# Substitutions in a nanobody against a PepSY domain-containing protein

The starting design was a 126-residue nanobody (VHH), modelled against a PepSY domain-containing protein whose sequence here may represent a single domain. All structures were computed, so every effect on binding should be read as a prediction rather than a measurement.

Target sequence: MASVSSKEDIERESKRVIGALYGNVTDFKVNETFQIPEKGPRQAWDVQVRFMLNGLKYTVDLEIQEKDGQVTNARLLDTMTPL

Starting nanobody: EVQLVESGGGLVQPGGSLRLSCAASGRLSDYDVMAWYRQAPGKGRELVAGINSNGRTAYADSVKGRFTISRDNAKNTLYLQMNSLRPEDTAVYYCVAIKMLDLGHPPTGNKLYSYWGQGTLVTVSS

Here is the predicted structure of the unmutated complex.
Amino acid sequence: MASVSSKEDIERESKRVIGALYGNVTDFKVNETFQIPEKGPRQAWDVQVRFMLNGLKYTVDLEIQEKDGQVTNARLLDTMTPL
Amino acid sequence: EVQLVESGGGLVQPGGSLRLSCAASGRLSDYDVMAWYRQAPGKGRELVAGINSNGRTAYADSVKGRFTISRDNAKNTLYLQMNSLRPEDTAVYYCVAIKMLDLGHPPTGNKLYSYWGQGTLVTVSS
Repeated sequence: MASVSSKEDIERESKRVIGALYGNVTDFKVNETFQIPEKGPRQAWDVQVRFMLNGLKYTVDLEIQEKDGQVTNARLLDTMTPL
Repeated sequence: EVQLVESGGGLVQPGGSLRLSCAASGRLSDYDVMAWYRQAPGKGRELVAGINSNGRTAYADSVKGRFTISRDNAKNTLYLQMNSLRPEDTAVYYCVAIKMLDLGHPPTGNKLYSYWGQGTLVTVSS
């Protein structure tokens, strides 16, 4: 498993995971990214993504491990966010 | 699982109004999104309107200003008020409940699930 340490790695891996979980989404974007832990050596990323699915907008939060890119959590944060 | 039953469809003249209702066997507040989709003859299903647990709404451009989605949590019922109806609104209208199940560790099998009613036919014609 390749590490996830750059902005490009985060976008690639989060898009892959969203596609695997939900299928054909559109308008995918990474909205915010935070390191975990907030202070100290980075171990993971907290990645907020947005996408469209079946006409509706979703915001999902992912936890992605830096060392191997594994997603350890995915949680729906919001739906129907304004554009 | 939830059972959804639509009602209120029928034949109406252009410019008329209808109110669709959707009764749910489970609590509407347990779902992340409640929505109306429609399917016209020979076409795919399309979103009409959605409402989330916070009361935020979204509408297809084709119905904005004419249709209003709402819900009554005490009656466990979703509504679609349809005004200024046009022949192109003719379709089977479906009530849909959407839920995201929690993702395990490692993530497996987690998805947004949608539960669909049987549909109610709306015909807009002279």

With each chain numbered sequentially rather than by an antibody scheme, the binder sat as follows. In CDR1, D32 lay against target L76, and V33 against target T79 and M80. In CDR2, N52 hydrogen-bonded to target T79, R56 formed a salt bridge with target D78, and both R56 and A58 met target M80. Framework Y37 hydrogen-bonded to the backbone of target N54, while L47 rested on target G55 and L56.

CDR3 covered a largely nonpolar surface. Its M100 lay on target Y22 and L76, L103 on target L21 and A74, H105 on target T72, P107 on target V71, and L112 on target Y22.

Each candidate carried one binder substitution and was compared with the reference, the best design up to that point.

## N52F

N52F, in CDR2, was predicted to bind far more weakly than the starting design and was dropped. The asparagine had hydrogen-bonded to both the backbone and side chain of target T79. Phenylalanine cannot make those bonds and needs more room, which may explain why the candidate had no reliable placement on the target.

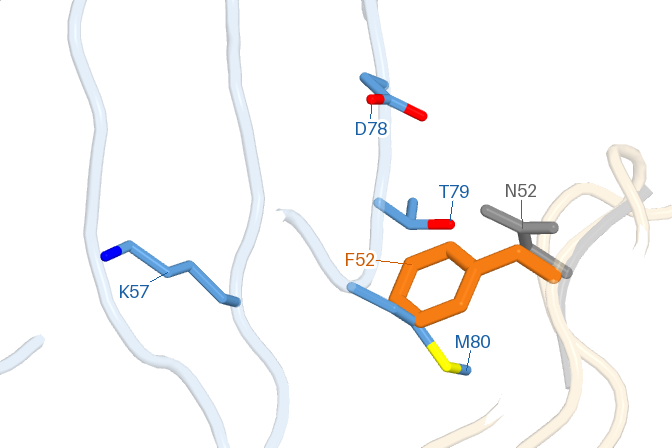
N52F laid onto the earlier design's pose, with the old side chain in gray, the new one in orange, and target K57, D78, T79 and M80 in blue. Here and below, any dashes link polar atoms that lie close in one sampled model; the text goes by what most predictions agree on, which may be fewer bonds.

## I51V

With I51V, predicted binding was essentially unchanged, and isoleucine stayed. This CDR2 residue only grazed target M80 in either form, so removing a methyl group probably took little from the interface.

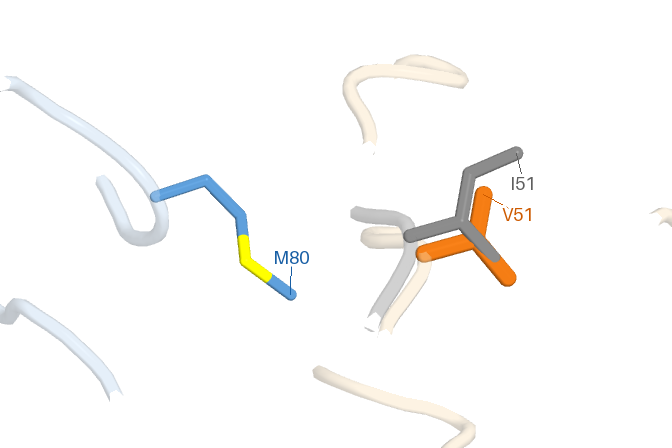
I51V beside target M80.

## G50V

G50V made the nanobody much less likely to bind, by the model, and was not kept. The CDR2 glycine had lain just within reach of target M80, whereas valine gave no dependable complex. A branched side chain may have crowded a spot where the two proteins approached closely.

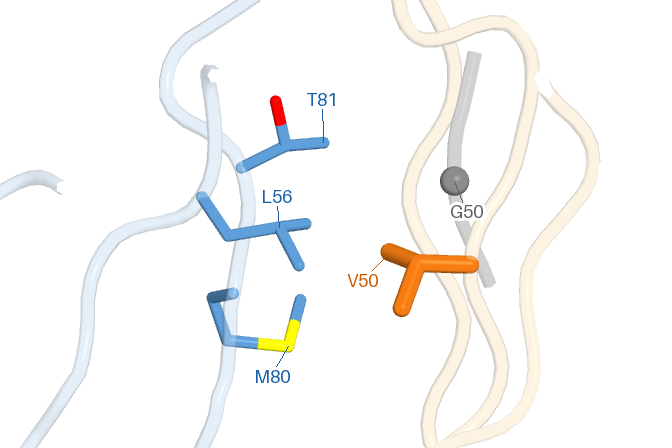
G50V with target L56, M80 and T81.

## I98R

The CDR3 candidate I98R was predicted to bind far more weakly, leaving the reference as it was. Isoleucine had made light contact with target L56 and Y58, and with arginine the binding arrangement became uncertain. A long, charged side chain was plausibly hard to accommodate beside these mostly nonpolar neighbours.

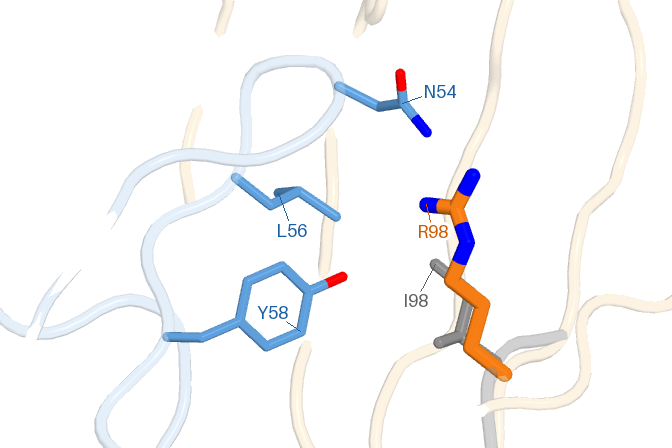
I98R superimposed on the earlier design's pose, near target N54, L56 and Y58.

## K111G

K111G, in CDR3, was predicted to bind more tightly and became the reference. Lysine had only brushed target L21 and Y22, but the glycine backbone formed a hydrogen bond with the backbone of target L21. Glycine can adopt conformations that are strained for other residues, and that freedom may have let the loop reach its partner.

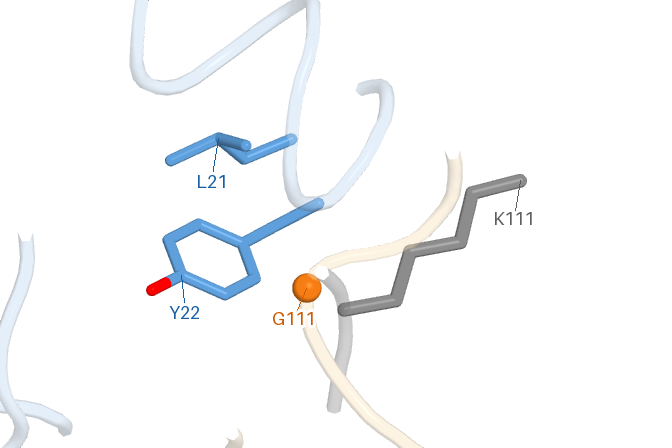
K111G next to target L21 and Y22.

## N52L

By the model, N52L was far less likely to bind than the K111G reference, and it was set aside. In that reference, N52 hydrogen-bonded to the backbone of target T79 and lay against target T79 and M80. Leucine, like phenylalanine, left no trustworthy bound structure. Since leucine is much closer to asparagine in size, loss of the polar amide seemed the likelier shared cause.

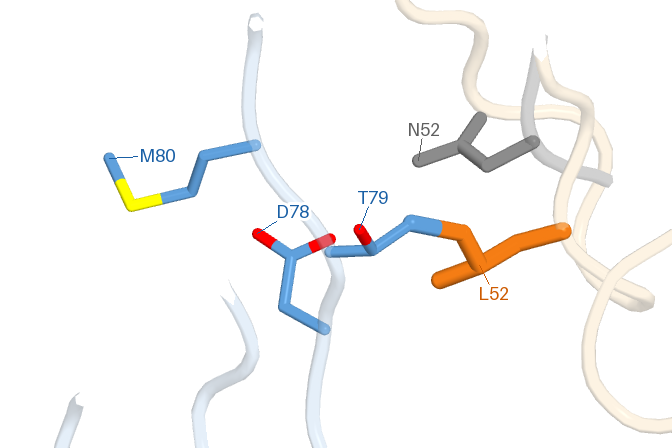
N52L with target D78, T79 and M80.

## M100H

M100H weakened predicted binding, so methionine remained at this CDR3 position. It had nestled against target Y22, Y58 and L76. Histidine kept the latter two contacts and hydrogen-bonded to target Y58, but no longer lay against Y22, and binder D32 also lost its packing against target L76. The new bond apparently did not repay the loss of nonpolar contact.

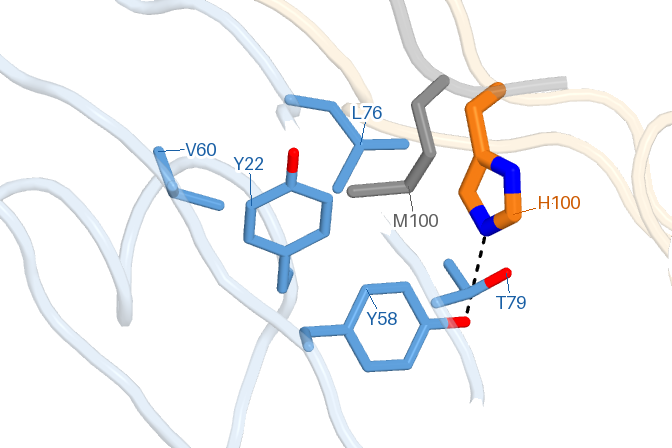
M100H among target Y22, Y58, V60, L76 and T79.

## G50I

For G50I, the prediction was much weaker binding, and glycine was retained. Its faint contact with target M80 gave way to a complex that could not be modelled with confidence. Together with valine, this suggested that position 50 had little room for a branched side chain, or needed glycine's backbone freedom.

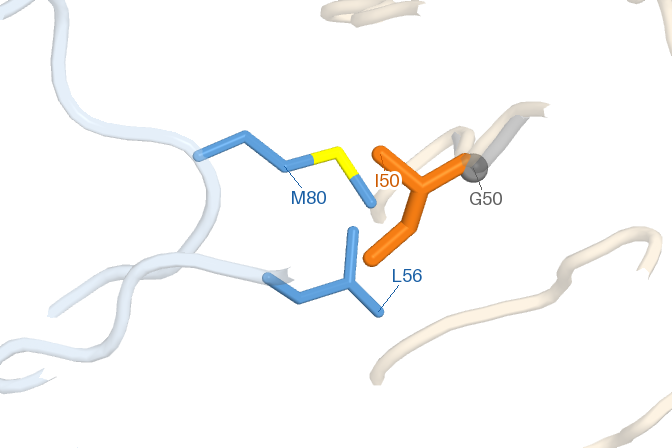
G50I laid onto the earlier design's pose, beside target L56 and M80.

## G104R

The G104R candidate was more likely to bind, by the model, and the substitution joined K111G in the reference. Glycine and arginine at this CDR3 position both made only marginal contact with target T72 and N73. No salt bridge or hydrogen bond appeared, so the contacts did not explain the gain.

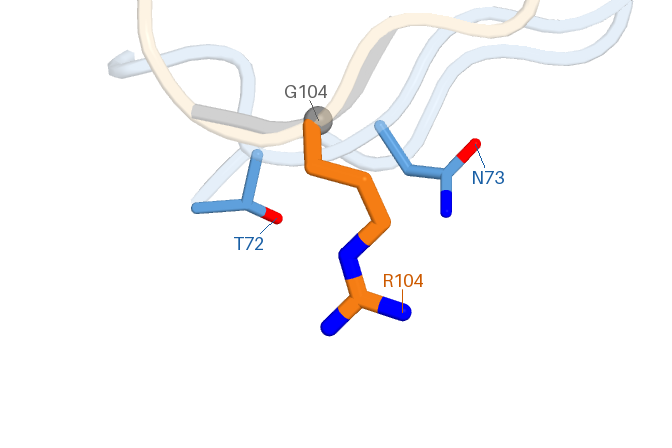
G104R near target T72 and N73.

## M100F

M100F was predicted to bind more tightly and was carried forward with G104R/K111G. Phenylalanine met the same target residues as methionine: Y22, Y58 and L76. Its broad, rigid ring may have fitted this aromatic and aliphatic patch better than a flexible chain, without introducing the polarity of histidine.

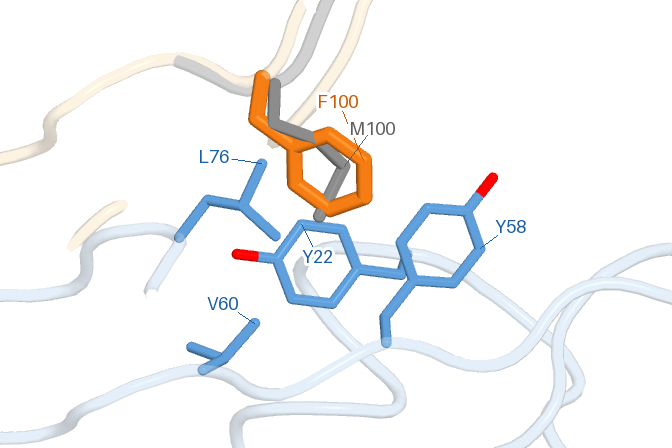
M100F among target Y22, Y58, V60 and L76.

## H105A

H105A left the nanobody about as likely to bind, by the model, and was not adopted. The backbone of this CDR3 histidine had hydrogen-bonded to that of target T72, while alanine merely skimmed target V71 and T72. Neither the ring nor that bond appeared essential in this setting.

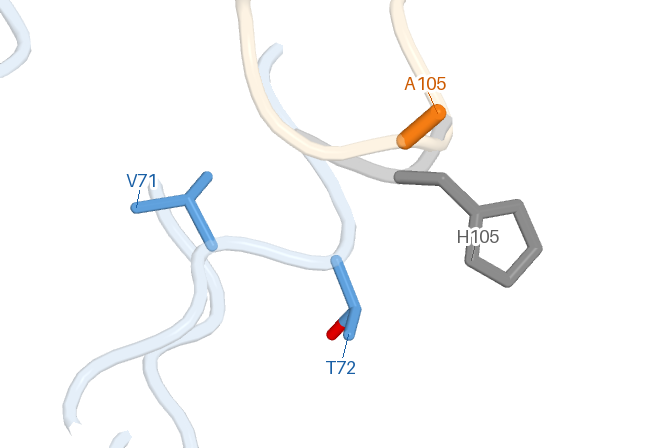
H105A beside target V71 and T72.

## D102Q

Predicted binding held about level with D102Q, so the reference kept its CDR3 aspartate. That residue had lightly touched target A74, R75 and L76. Glutamine hydrogen-bonded to target N73 and leaned on target R75, yet the added contacts brought no clear benefit, perhaps because an exposed polar group gives up bonds to water in making them.

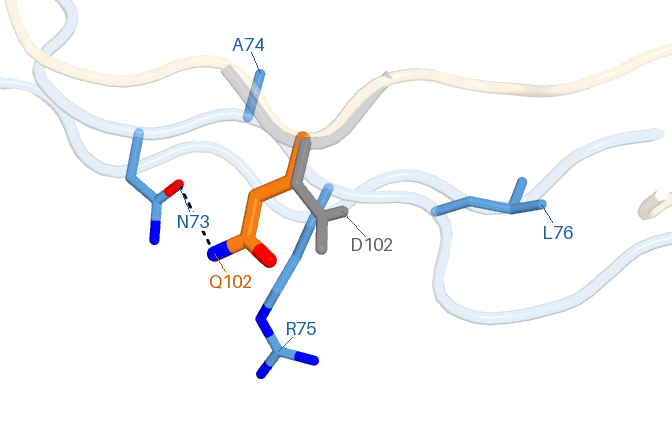
D102Q with target N73, A74, R75 and L76.

## G109A

G109A, in CDR3, was predicted to bind more weakly and was discarded. Glycine had sat at the fringe of target A20 and L21, and alanine retained only the faint contact with L21. So small a difference offered no clear explanation for the loss.

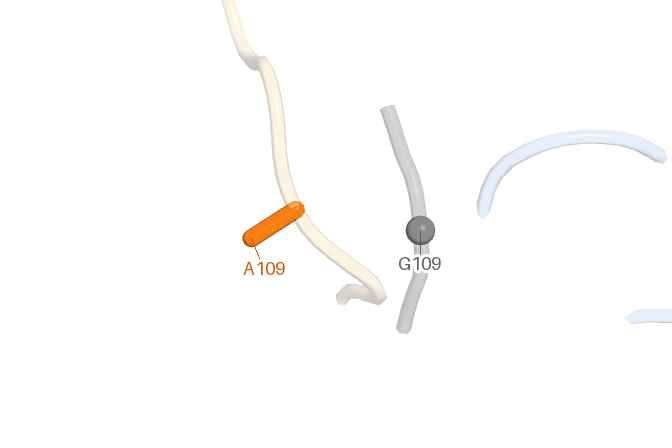
G109A, with no target residue close enough to be drawn.

## D32R

With D32R in CDR1, binding became far less likely, by the model, and aspartate stayed. Both side chains lay against target L76, so the contacts alone did not account for the drop. Reversing the charge while adding length may have disturbed local electrostatics or the arrangement of the binder's loops.

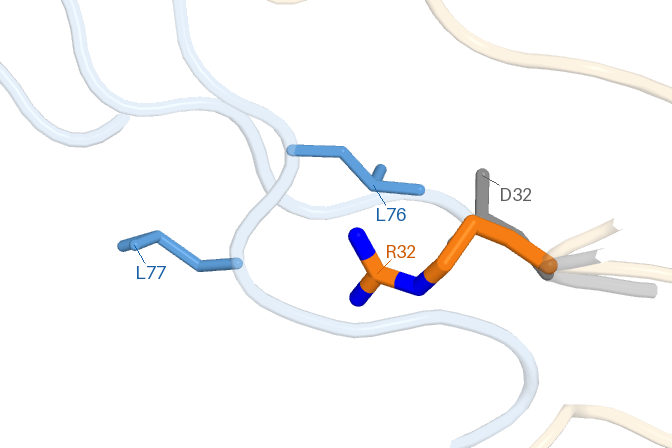
D32R next to target L76 and L77.

## G109Y

G109Y was predicted to bind about as tightly as the reference and was not carried forward. Tyrosine, like glycine, made only glancing contact with target A20 and L21. Because this large residue was tolerated where alanine had been penalized, simple crowding or a strict need for glycine could not explain the position.

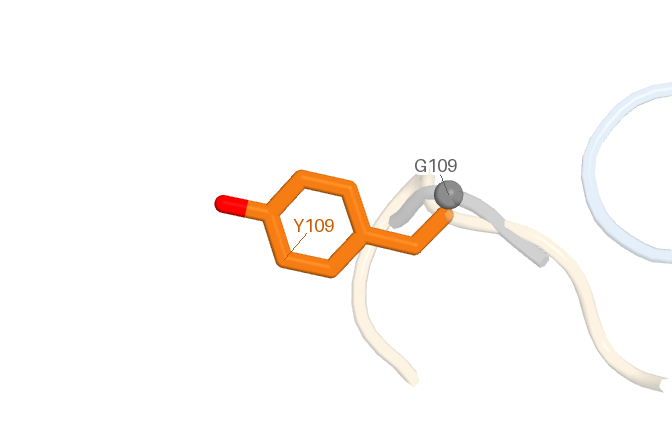
G109Y, shown without target residues because none lay near enough.

## D102G

The D102G candidate was less likely to bind, by the model, and the reference stood. Of aspartate's slight contacts with target A74, R75 and L76, glycine preserved only the first. As glutamine had been tolerated, losing the charge was an unlikely cause. Glycine may instead have made this stretch of CDR3 too flexible.

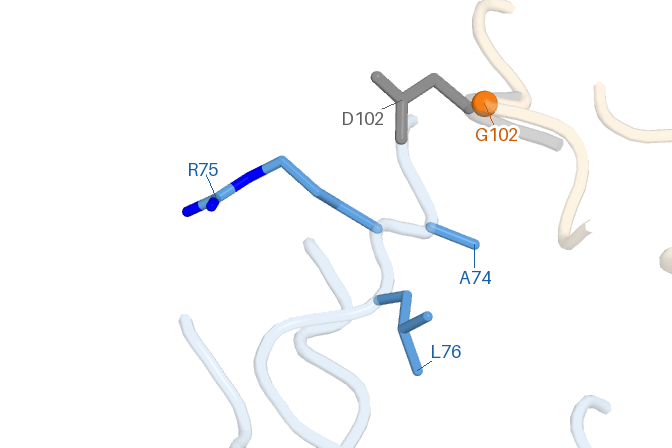
D102G with target A74, R75 and L76.

## P107V

P107V tightened predicted binding and was added to M100F/G104R/K111G to form the new reference. Just before the substitution, this CDR3 proline had rested on target L21. Valine kept that contact and also pressed against target V71, T72 and N73. Its branched side chain, perhaps helped by release of proline's backbone constraint, seemed to bridge the target's helix and neighbouring strand more fully.

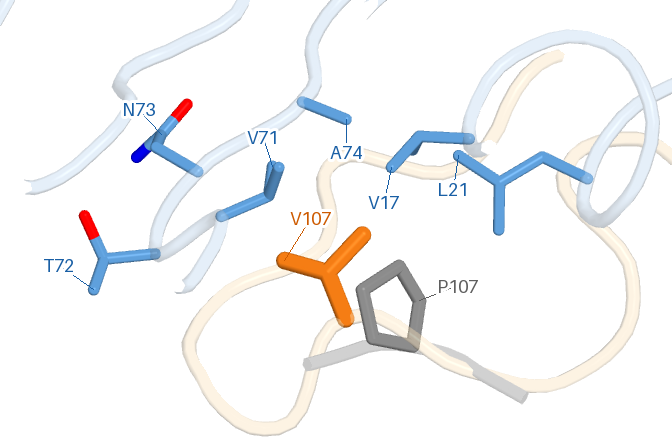
P107V among target V17, L21, V71, T72, N73 and A74.

## F100Y

F100Y was predicted to bind far more weakly, and phenylalanine was retained. Tyrosine preserved the packing against target Y22, Y58 and L76 and added a hydrogen bond to Y58. Binder D102 also gained contact with target R75 and a hydrogen bond to the backbone of target L76.

These additions did not explain the loss. One possibility was that removing water from the hydroxyl and fitting it into a nonpolar site cost more than its bond returned. Histidine, the other polar ring tried here, had also bonded to target Y58 and weakened predicted binding.

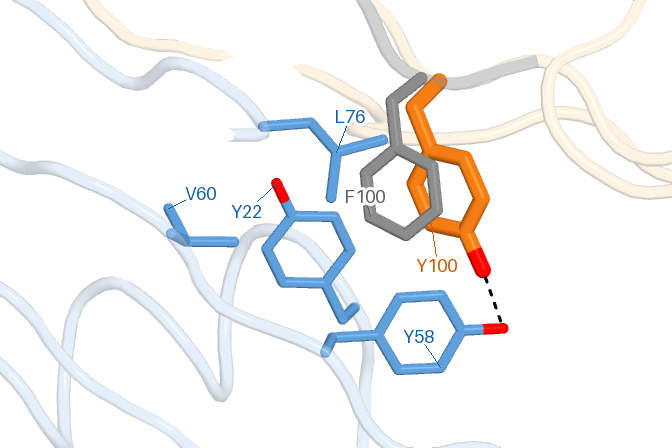
F100Y among target Y22, Y58, V60 and L76.

## M100F/G104R/P107V/K111G

The best design overall carried M100F/G104R/P107V/K111G, all in CDR3. It was predicted to bind far more tightly than the starting nanobody, and its interface was modelled with confidence.

Final nanobody: EVQLVESGGGLVQPGGSLRLSCAASGRLSDYDVMAWYRQAPGKGRELVAGINSNGRTAYADSVKGRFTISRDNAKNTLYLQMNSLRPEDTAVYYCVAIKFLDLRHPVTGNGLYSYWGQGTLVTVSS

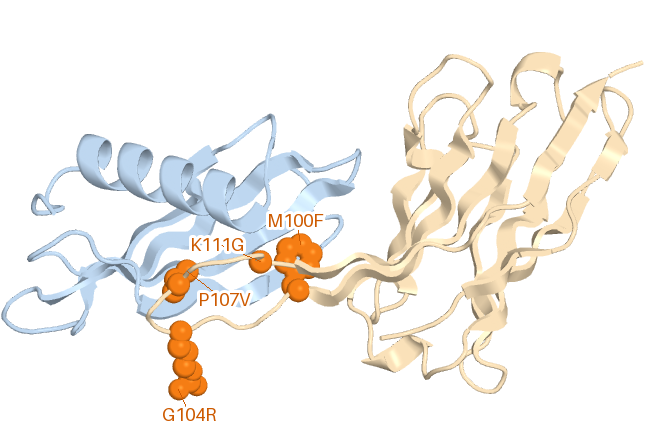
The whole final complex, with the target in pale blue, the binder in pale orange, and the side chains that differ from the start as orange spheres.

## What this target wants from a binder

The predictions favored a CDR3 that combined nonpolar packing with backbone hydrogen bonds. Phenylalanine at binder position 100 suited the patch formed by target Y22, Y58 and L76, and valine at 107 spanned target L21 and V71 to N73. Glycine at 111 bonded to the backbone of target L21, while binder L103 and H105 paired with the backbones of target A74 and T72, although histidine was replaceable by alanine. Arginine was preferred to glycine at 104 for no evident structural reason.

Around target D78 to M80, the predictions favored glycine at binder position 50 and a compact hydrogen-bonding side chain, asparagine, at 52. The salt bridge from binder R56 to target D78 persisted in the final design, as did contacts from binder V33, Y37, L47, A58 and L112, but none of these residues was varied.

The changes to avoid in the binder, by the model, were branched residues at 50, nonpolar replacements at 52, arginine at 32 or 98, polar rings at 100, glycine at 102 and alanine at 109. An extra side-chain hydrogen bond was no guarantee of tighter predicted binding, least of all beside target Y58, where a plain nonpolar ring fared best.